Client: The target is a bacterial protein listed as Neuromedin U: MTAPAFGQASPPSSEANDANNPLTPKITVNFQDQWAPQLYNSNDTTNAFLFRGLIPSAAFGTPQLFRYTLPVTTAPTPTGNTTSIGDLNLIDLFPFKVGHTEVAIGPQLTAPTAGKDETGTGKWQAGLAVIVIAPQKWGLLGTLITWQQSFAGSRRRLDQNNLAFQPLILYNLPRGWYLRSTATWNADLQRGNYAIPVGLGLGKVKLLKSGTTVNVFLEPQWTVSRSGAGQPQFQVFAGVNLQFPMKR

The starting binder is: GIDVVLEGNNVVVEVDPDDLDVDHAEPEVKEASYGYDVKVFVYRKDAPEPEVYDVPIYLNGQLLEFLP

Modelled complex:
Amino acid sequence: MTAPAFGQASPPSSEANDANNPLTPKITVNFQDQWAPQLYNSNDTTNAFLFRGLIPSAAFGTPQLFRYTLPVTTAPTPTGNTTSIGDLNLIDLFPFKVGHTEVAIGPQLTAPTAGKDETGTGKWQAGLAVIVIAPQKWGLLGTLITWQQSFAGSRRRLDQNNLAFQPLILYNLPRGWYLRSTATWNADLQRGNYAIPVGLGLGKVKLLKSGTTVNVFLEPQWTVSRSGAGQPQFQVFAGVNLQFPMKR
Amino acid sequence: GIDVVLEGNNVVVEVDPDDLDVDHAEPEVKEASYGYDVKVFVYRKDAPEPEVYDVPIYLNGQLLEFLP
Repeated sequence: MTAPAFGQASPPSSEANDANNPLTPKITVNFQDQWAPQLYNSNDTTNAFLFRGLIPSAAFGTPQLFRYTLPVTTAPTPTGNTTSIGDLNLIDLFPFKVGHTEVAIGPQLTAPTAGKDETGTGKWQAGLAVIVIAPQKWGLLGTLITWQQSFAGSRRRLDQNNLAFQPLILYNLPRGWYLRSTATWNADLQRGNYAIPVGLGLGKVKLLKSGTTVNVFLEPQWTVSRSGAGQPQFQVFAGVNLQFPMKR
Repeated sequence: GIDVVLEGNNVVVEVDPDDLDVDHAEPEVKEASYGYDVKVFVYRKDAPEPEVYDVPIYLNGQLLEFLP
């Protein structure tokens, strides 16, 4: 019987990188929150609690990484805030390597699953996701780019055509600590609006005796440029990511 | 009656056959924390004042961050 080498110690830098690498082929469950206490030109606040995960697969004879996100969104309305589930997002990624650089490309789908009009789009949306990850001895560099456009759903709701760009910079510290800068830039291509936040946060990775990796983080983010309605000026992204060892 | 609704990216005034005296309508669009607050002023023939309809438009459920 061989005990896992990582059961009781802080993970080495390469294992810390695996905990934060969105392309790591392990079953992952994420409980995350994005809280915007400060919006431009408003005293309103927003919040999204995110239930997310990753499921590795080989269903088409090639490696795939299936990602899901279900939000529970608290959104402003003319009469106050309301809370409901939002639109389910699904991404199926096909990973491959170019030298030491990891790349994944795949389709994205959003379903109009929101419980209230105020917490979703009312639209089926489809598009693409591209991830590029360049592992370093000191941490991770990368980017995530997504695009989706509405193709069906309620004709009483706005058409959607959205682009997102998420630069990823993670810097590893001793004993499983790390710094992160991962704010996502969003562009509404239908209306020409955008927001460009920049963040700086802190996290900690711990490898449990079970082989489960626990990753906790908090990242304040500040918008440095924006156009359009309802854009956050300041927000906090925080969460717990659980990454499970693969059996067989 | 008159319904003022969003269709795609357009605000549309839907008029019952009994309301054939509608002349025109004018929108007023303001930004809001949830998206847009639209008022539509509907003018009837020979009426001195428009009818005002509020049409809140929601963008709240937009693109999620893709994070590890």

Consultant: All structures and mutation effects here come from computational predictions, not measurements.

Client: After p.Tyr36Leu and p.Phe66Gln, does the binder attach better?

Consultant: Yes, it is predicted to, and this becomes the running best. Binder position 36 trades target Arg191 for Leu158. Binder Phe66 lies against target Arg67, Ile91 and Leu144, whereas Gln66 hydrogen-bonds to target Gln34 and, through its own backbone, Arg67. A polar amide may suit these neighbours, though either mutation could be responsible.

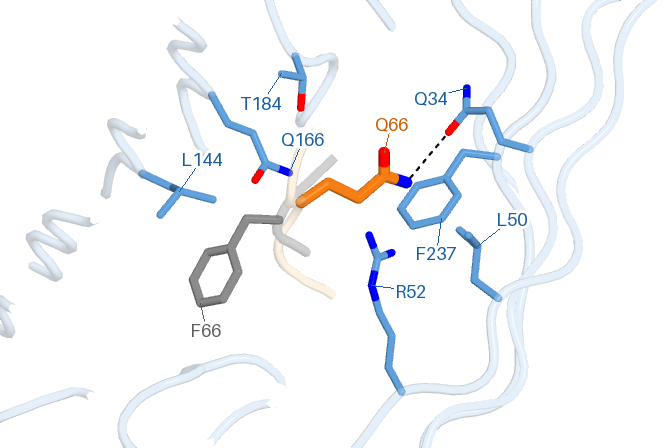
Binder p.Phe66Gln, old side chain gray and new orange, with target Gln34, Arg52 and Phe237 in blue. Dashes in these pictures mark polar contacts in a single prediction; the text counts only contacts that most of the models share.

Client: What happens to affinity with p.Val4Thr and p.Leu63Lys?

Consultant: Predicted affinity falls sharply, so both are dropped. Binder Val4 only grazes target Arg156, while binder Leu63 rests on target Thr69. The variant cannot be placed reliably, so blaming the charge at 63 is a guess.

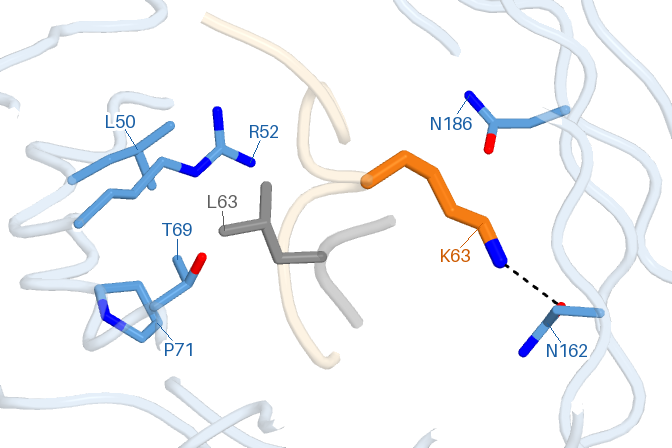
Binder p.Leu63Lys with target Thr69, Pro71 and Asn162.

Client: Does binding get worse or better with p.Leu6Ile and p.Leu64Gln?

Consultant: Better, the prediction says, and both are kept. Binder Ile6 retains leucine's contacts with target Arg155, Arg157 and Leu158. Binder Gln64 stays against target Asn186, adding contact with Ala164 and a backbone hydrogen bond to Arg52, which makes it the likelier contributor.

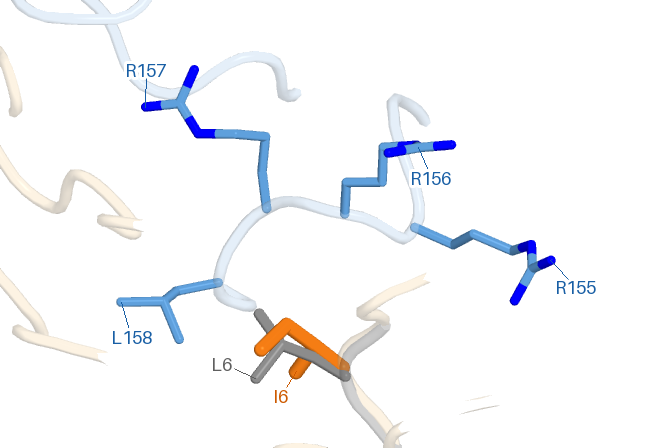
Binder p.Leu6Ile beside target Arg155 to Leu158.

Client: Do p.Ala32Thr and p.Gly61Ser make it attach better?

Consultant: No, modelled attachment is about as before, and the running best stands. Either residue at binder position 32 just brushes target Ala229. Binder Gly61 skims the target loop around Gly120, and Ser61 finds no lasting partner.

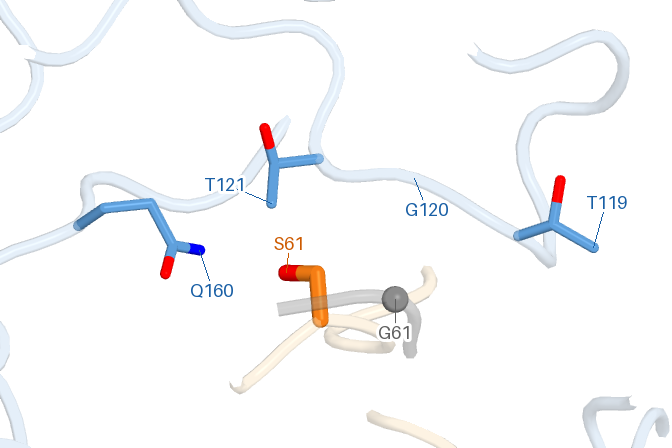
Binder p.Gly61Ser near target Thr119, Gly120 and Thr121.

Client: How does affinity respond to p.Leu59Asn and p.Pro68Gln?

Consultant: Computed affinity rises, and both carry forward. Binder Asn59 keeps target Leu158, leaves Arg191 and hydrogen-bonds to Gln160. Binder Gln68 keeps its backbone bond to target Arg180 and adds a hydrogen bond to Asn241. These may help offset binder Glu65 losing its salt bridges to target Arg52 and Arg67.

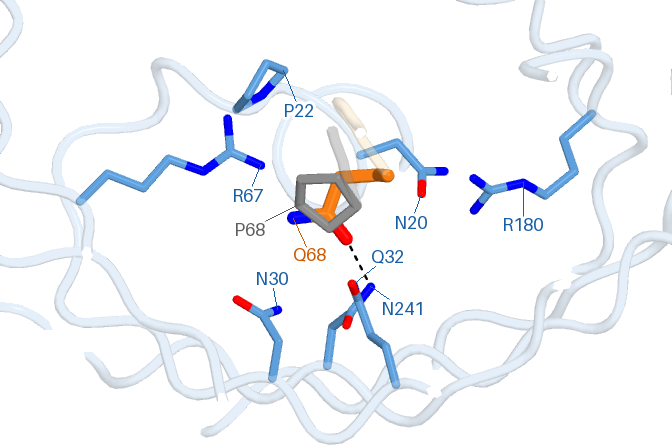
Binder p.Pro68Gln with target Arg180 and Asn241.

Client: Is binding worse or better with p.Glu65Leu and p.Leu67His?

Consultant: Most likely neither, by the prediction, so this step is set aside. Binder Leu65 loses glutamate's contacts with target Leu144 and Thr146. Binder His67 still touches target Leu144, but its backbone bond moves from Gln166 to Arg52. Binder Gln68 gains contacts, perhaps balancing the losses.

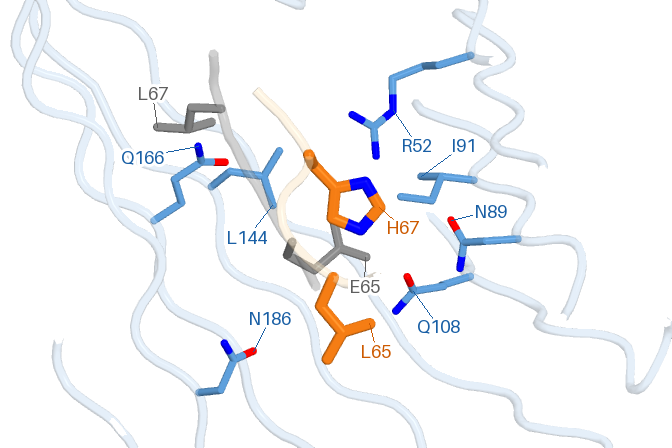
Binder p.Glu65Leu and p.Leu67His near target Arg52, Leu144 and Asn186, with the old binder overlaid on the new pose.

Client: Does it attach better after p.Ile57Trp and p.Gly61His?

Consultant: No, it is predicted to attach far less well, and neither is kept. Binder Ile57 sits against target Leu158, and binder Gly61 lies near target Gly120. Bulky rings might crowd these spots, but there is no trustworthy pose to confirm that.

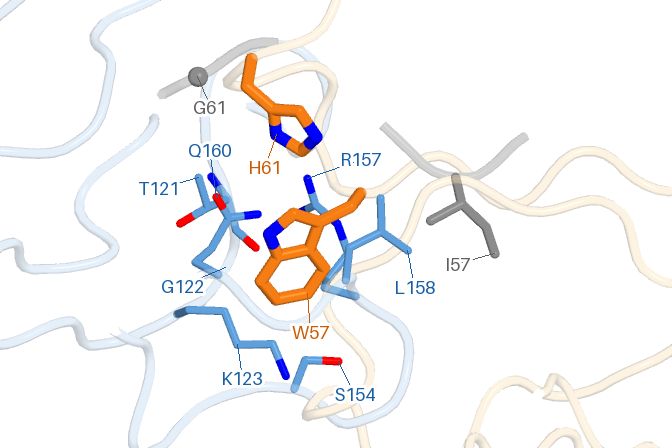
Binder p.Ile57Trp and p.Gly61His overlaid on the earlier pose, near target Thr121 and Leu158.

Client: What happens to affinity with p.Leu67His and p.Gln68Tyr?

Consultant: Predicted affinity holds steady, leaving the running best unchanged. Binder His67 gives up target Pro22, Gln166 and Leu168 while bonding to Arg52 and Arg67. Binder Tyr68 loses target Asn241 but covers Pro22, Arg67 and Leu144, so its ring may replace some of leucine's packing.

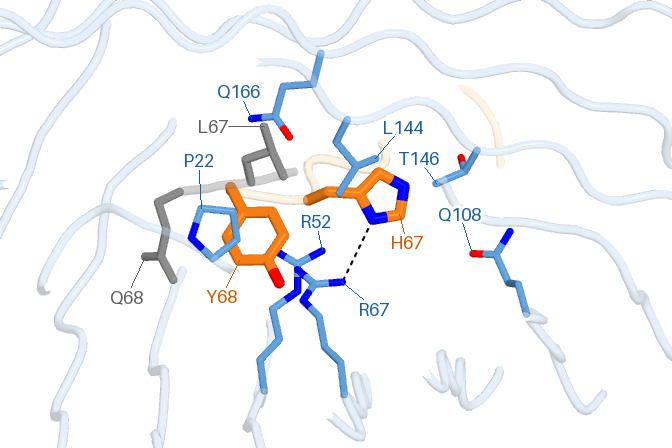
Binder p.Leu67His and p.Gln68Tyr with target Pro22, Arg67 and Leu144.

Client: Is binding worse or better with p.Leu63Ala and p.Glu65Lys?

Consultant: Much worse in the prediction, so both are discarded. Beforehand, binder Leu63 touches target Thr69, and binder Glu65 touches target Leu144, Thr146 and Thr184. No dependable pose emerges afterwards. Losing Leu63 again is suggestive, though not isolated.

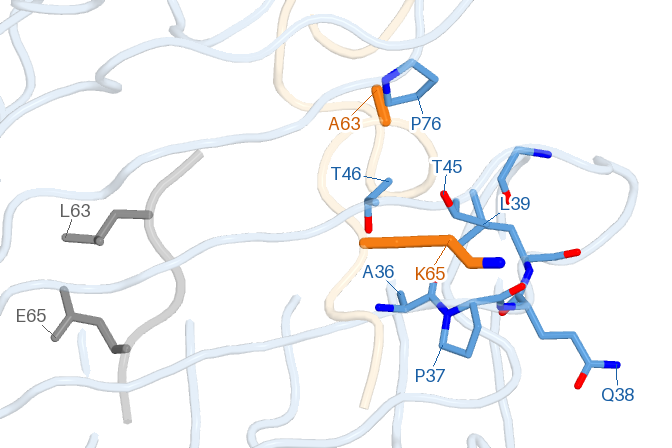
Binder p.Leu63Ala and p.Glu65Lys overlaid on the earlier pose, near target Leu39, Asp44 and Thr46.

Client: Does it attach better after p.Glu65Arg and p.Gln68Trp?

Consultant: Yes, modelled attachment improves, giving a new running best. Binder Arg65 leaves target Leu144 and Thr146 to hydrogen-bond with Asn186. Binder Trp68 trades bonds to target Arg180 and Asn241 for packing across Asn20, Asn21, Pro22, Arg67 and Leu144. A broad ring plausibly suits those proline, arginine and leucine surfaces, but the credit cannot be divided.

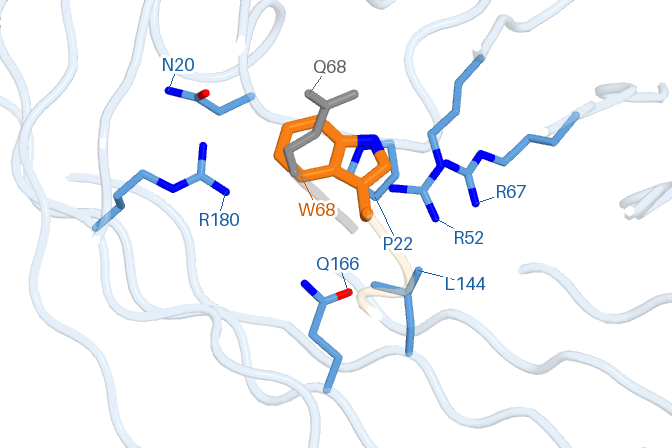
Binder p.Gln68Trp with target Asn20, Pro22, Arg67 and Leu144.

Client: What do p.Asp3Thr and p.Glu14Ile do to affinity?

Consultant: Computed affinity falls steeply, and the acids stay. Binder Asp3 and Glu14 form salt bridges with target Arg156 and Arg155 respectively, while neither replacement holds a contact. This arginine-rich loop appears to favor negative partners.

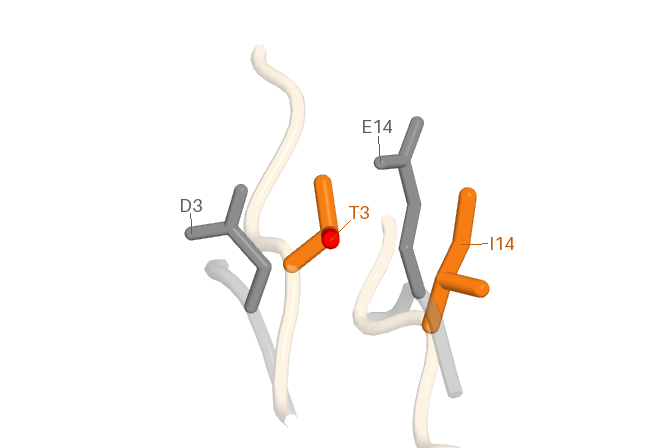
Binder p.Asp3Thr and p.Glu14Ile, with the old binder overlaid on the new pose and no target residue close enough to draw.

Client: Does binding get worse or better with p.Leu63Arg and p.Leu67Phe?

Consultant: Far worse, as modelled, so neither stays. Binder Leu63 now nestles among target residues including Ala187 and Tyr194, whereas Arg63 merely brushes target Thr121 and Gln160. Binder Phe67 keeps target Leu144, Thr146 and Ala164 but loses backbone bonds to Arg52 and Thr184. The binder shifts, and its Asn60 leaves target Ala75 and Pro76, suggesting that one or both larger side chains fit poorly.

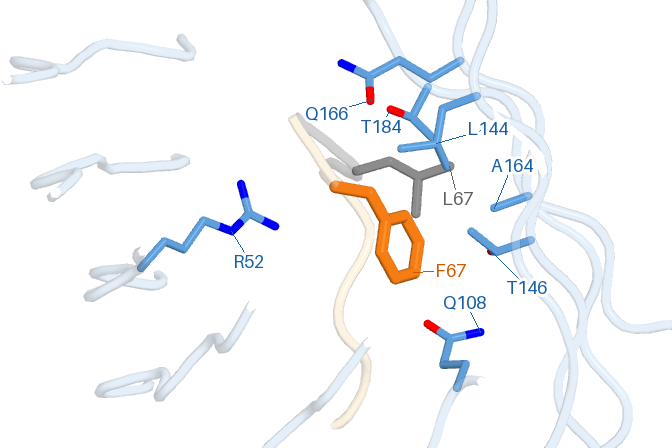
Binder p.Leu67Phe with target Leu144, Thr146 and Ala164.

Client: Does it attach better with p.Gln66Arg and p.Trp68Pro?

Consultant: No, expected attachment is far weaker, and the running best stands. Binder Gln66 bonds to target Arg52, Thr182 and Gln221, and binder Trp68 covers the target's Pro22 patch. Arginine might be repelled by target Arg52, and proline lacks both the aromatic ring and a backbone NH, but without a credible pose this is conjecture.

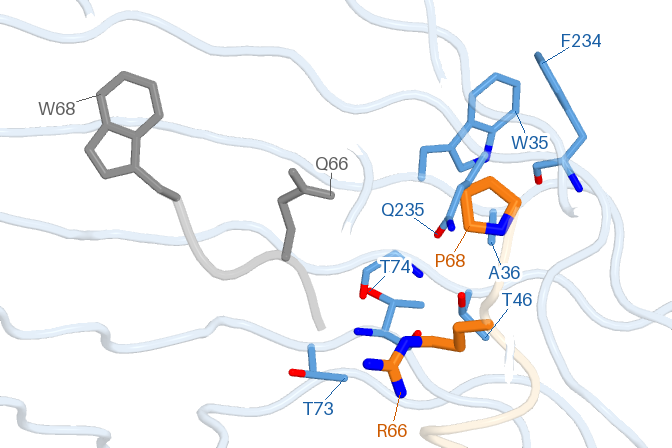
Binder p.Gln66Arg and p.Trp68Pro overlaid on the earlier pose, near target Trp35, Thr46 and Phe234.

Client: What happens to affinity with p.Ser33His and p.Gln64Leu?

Consultant: Predicted affinity drops a long way, so this step is rejected. Binder His33 loses serine's hydrogen bond to target Asp44. Binder Leu64 keeps target Pro232 but loses the bond to Thr46. The binder also moves, breaking its first strand's contacts with target Arg155 and Arg156, so those hydrogen bonds may help position it.

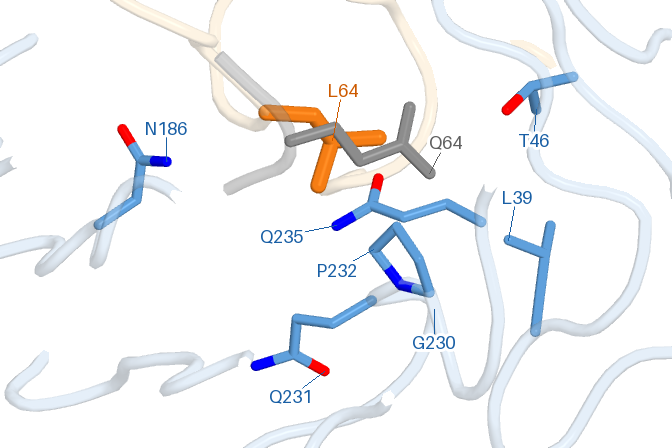
Binder p.Gln64Leu with target Thr46 and Pro232.

Client: Is binding worse or better with p.Asn60Arg and p.Trp68Met?

Consultant: Much worse, by the prediction, and neither is adopted. Binder Asn60 bonds to the backbone of target Pro76 and Glu118, where arginine may be too long. Methionine may cover less of the target than binder Trp68 does. The variant's placement is too uncertain to tell.

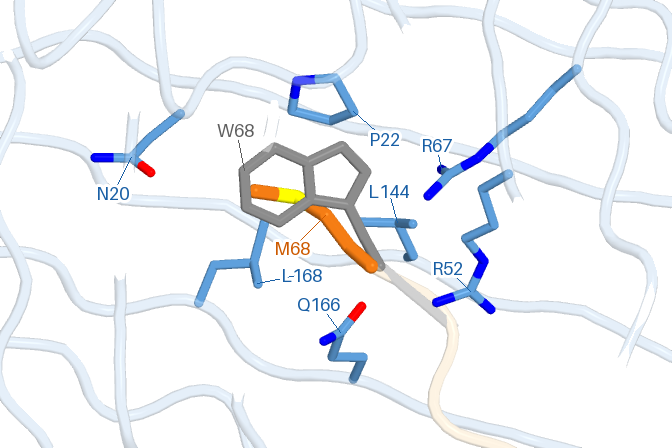
Binder p.Trp68Met with target Pro22, Arg67 and Leu144.

Client: Which design is best overall?

Consultant: The one carrying p.Leu6Ile, p.Tyr36Leu, p.Leu59Asn, p.Leu64Gln, p.Glu65Arg, p.Phe66Gln and p.Pro68Trp, predicted to bind far better than the start: GIDVVIEGNNVVVEVDPDDLDVDHAEPEVKEASYGLDVKVFVYRKDAPEPEVYDVPIYNNGQLQRQLW

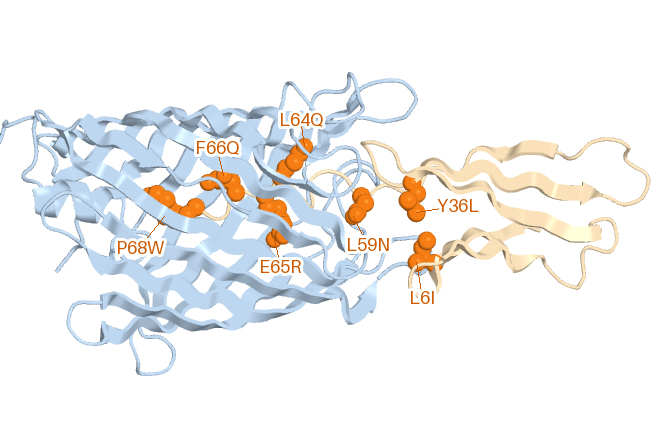
The final complex, target pale blue and binder pale orange, with side chains that differ from the start as orange spheres.

Client: What does this target want from a binder?

Consultant: The predictions favor acids at binder positions 3 and 14, facing target Arg156 and Arg155, and aliphatic side chains at binder positions 6, 36 and 57 around target Leu158. They favor hydrogen bonding from binder Ser33, Asn59, Asn60, Gln64, Arg65 and Gln66. In the binder's tail, they prefer leucine at 63, near target Tyr194, leucine at 67, against target Leu144, and tryptophan at 68, over target Pro22 and Arg67.

They argue against removing both acids, replacing binder Leu63, crowding binder positions 57 and 61, or giving up those hydrogen bonds or the terminal tryptophan. Every step changes two residues, so each single-position preference remains an inference.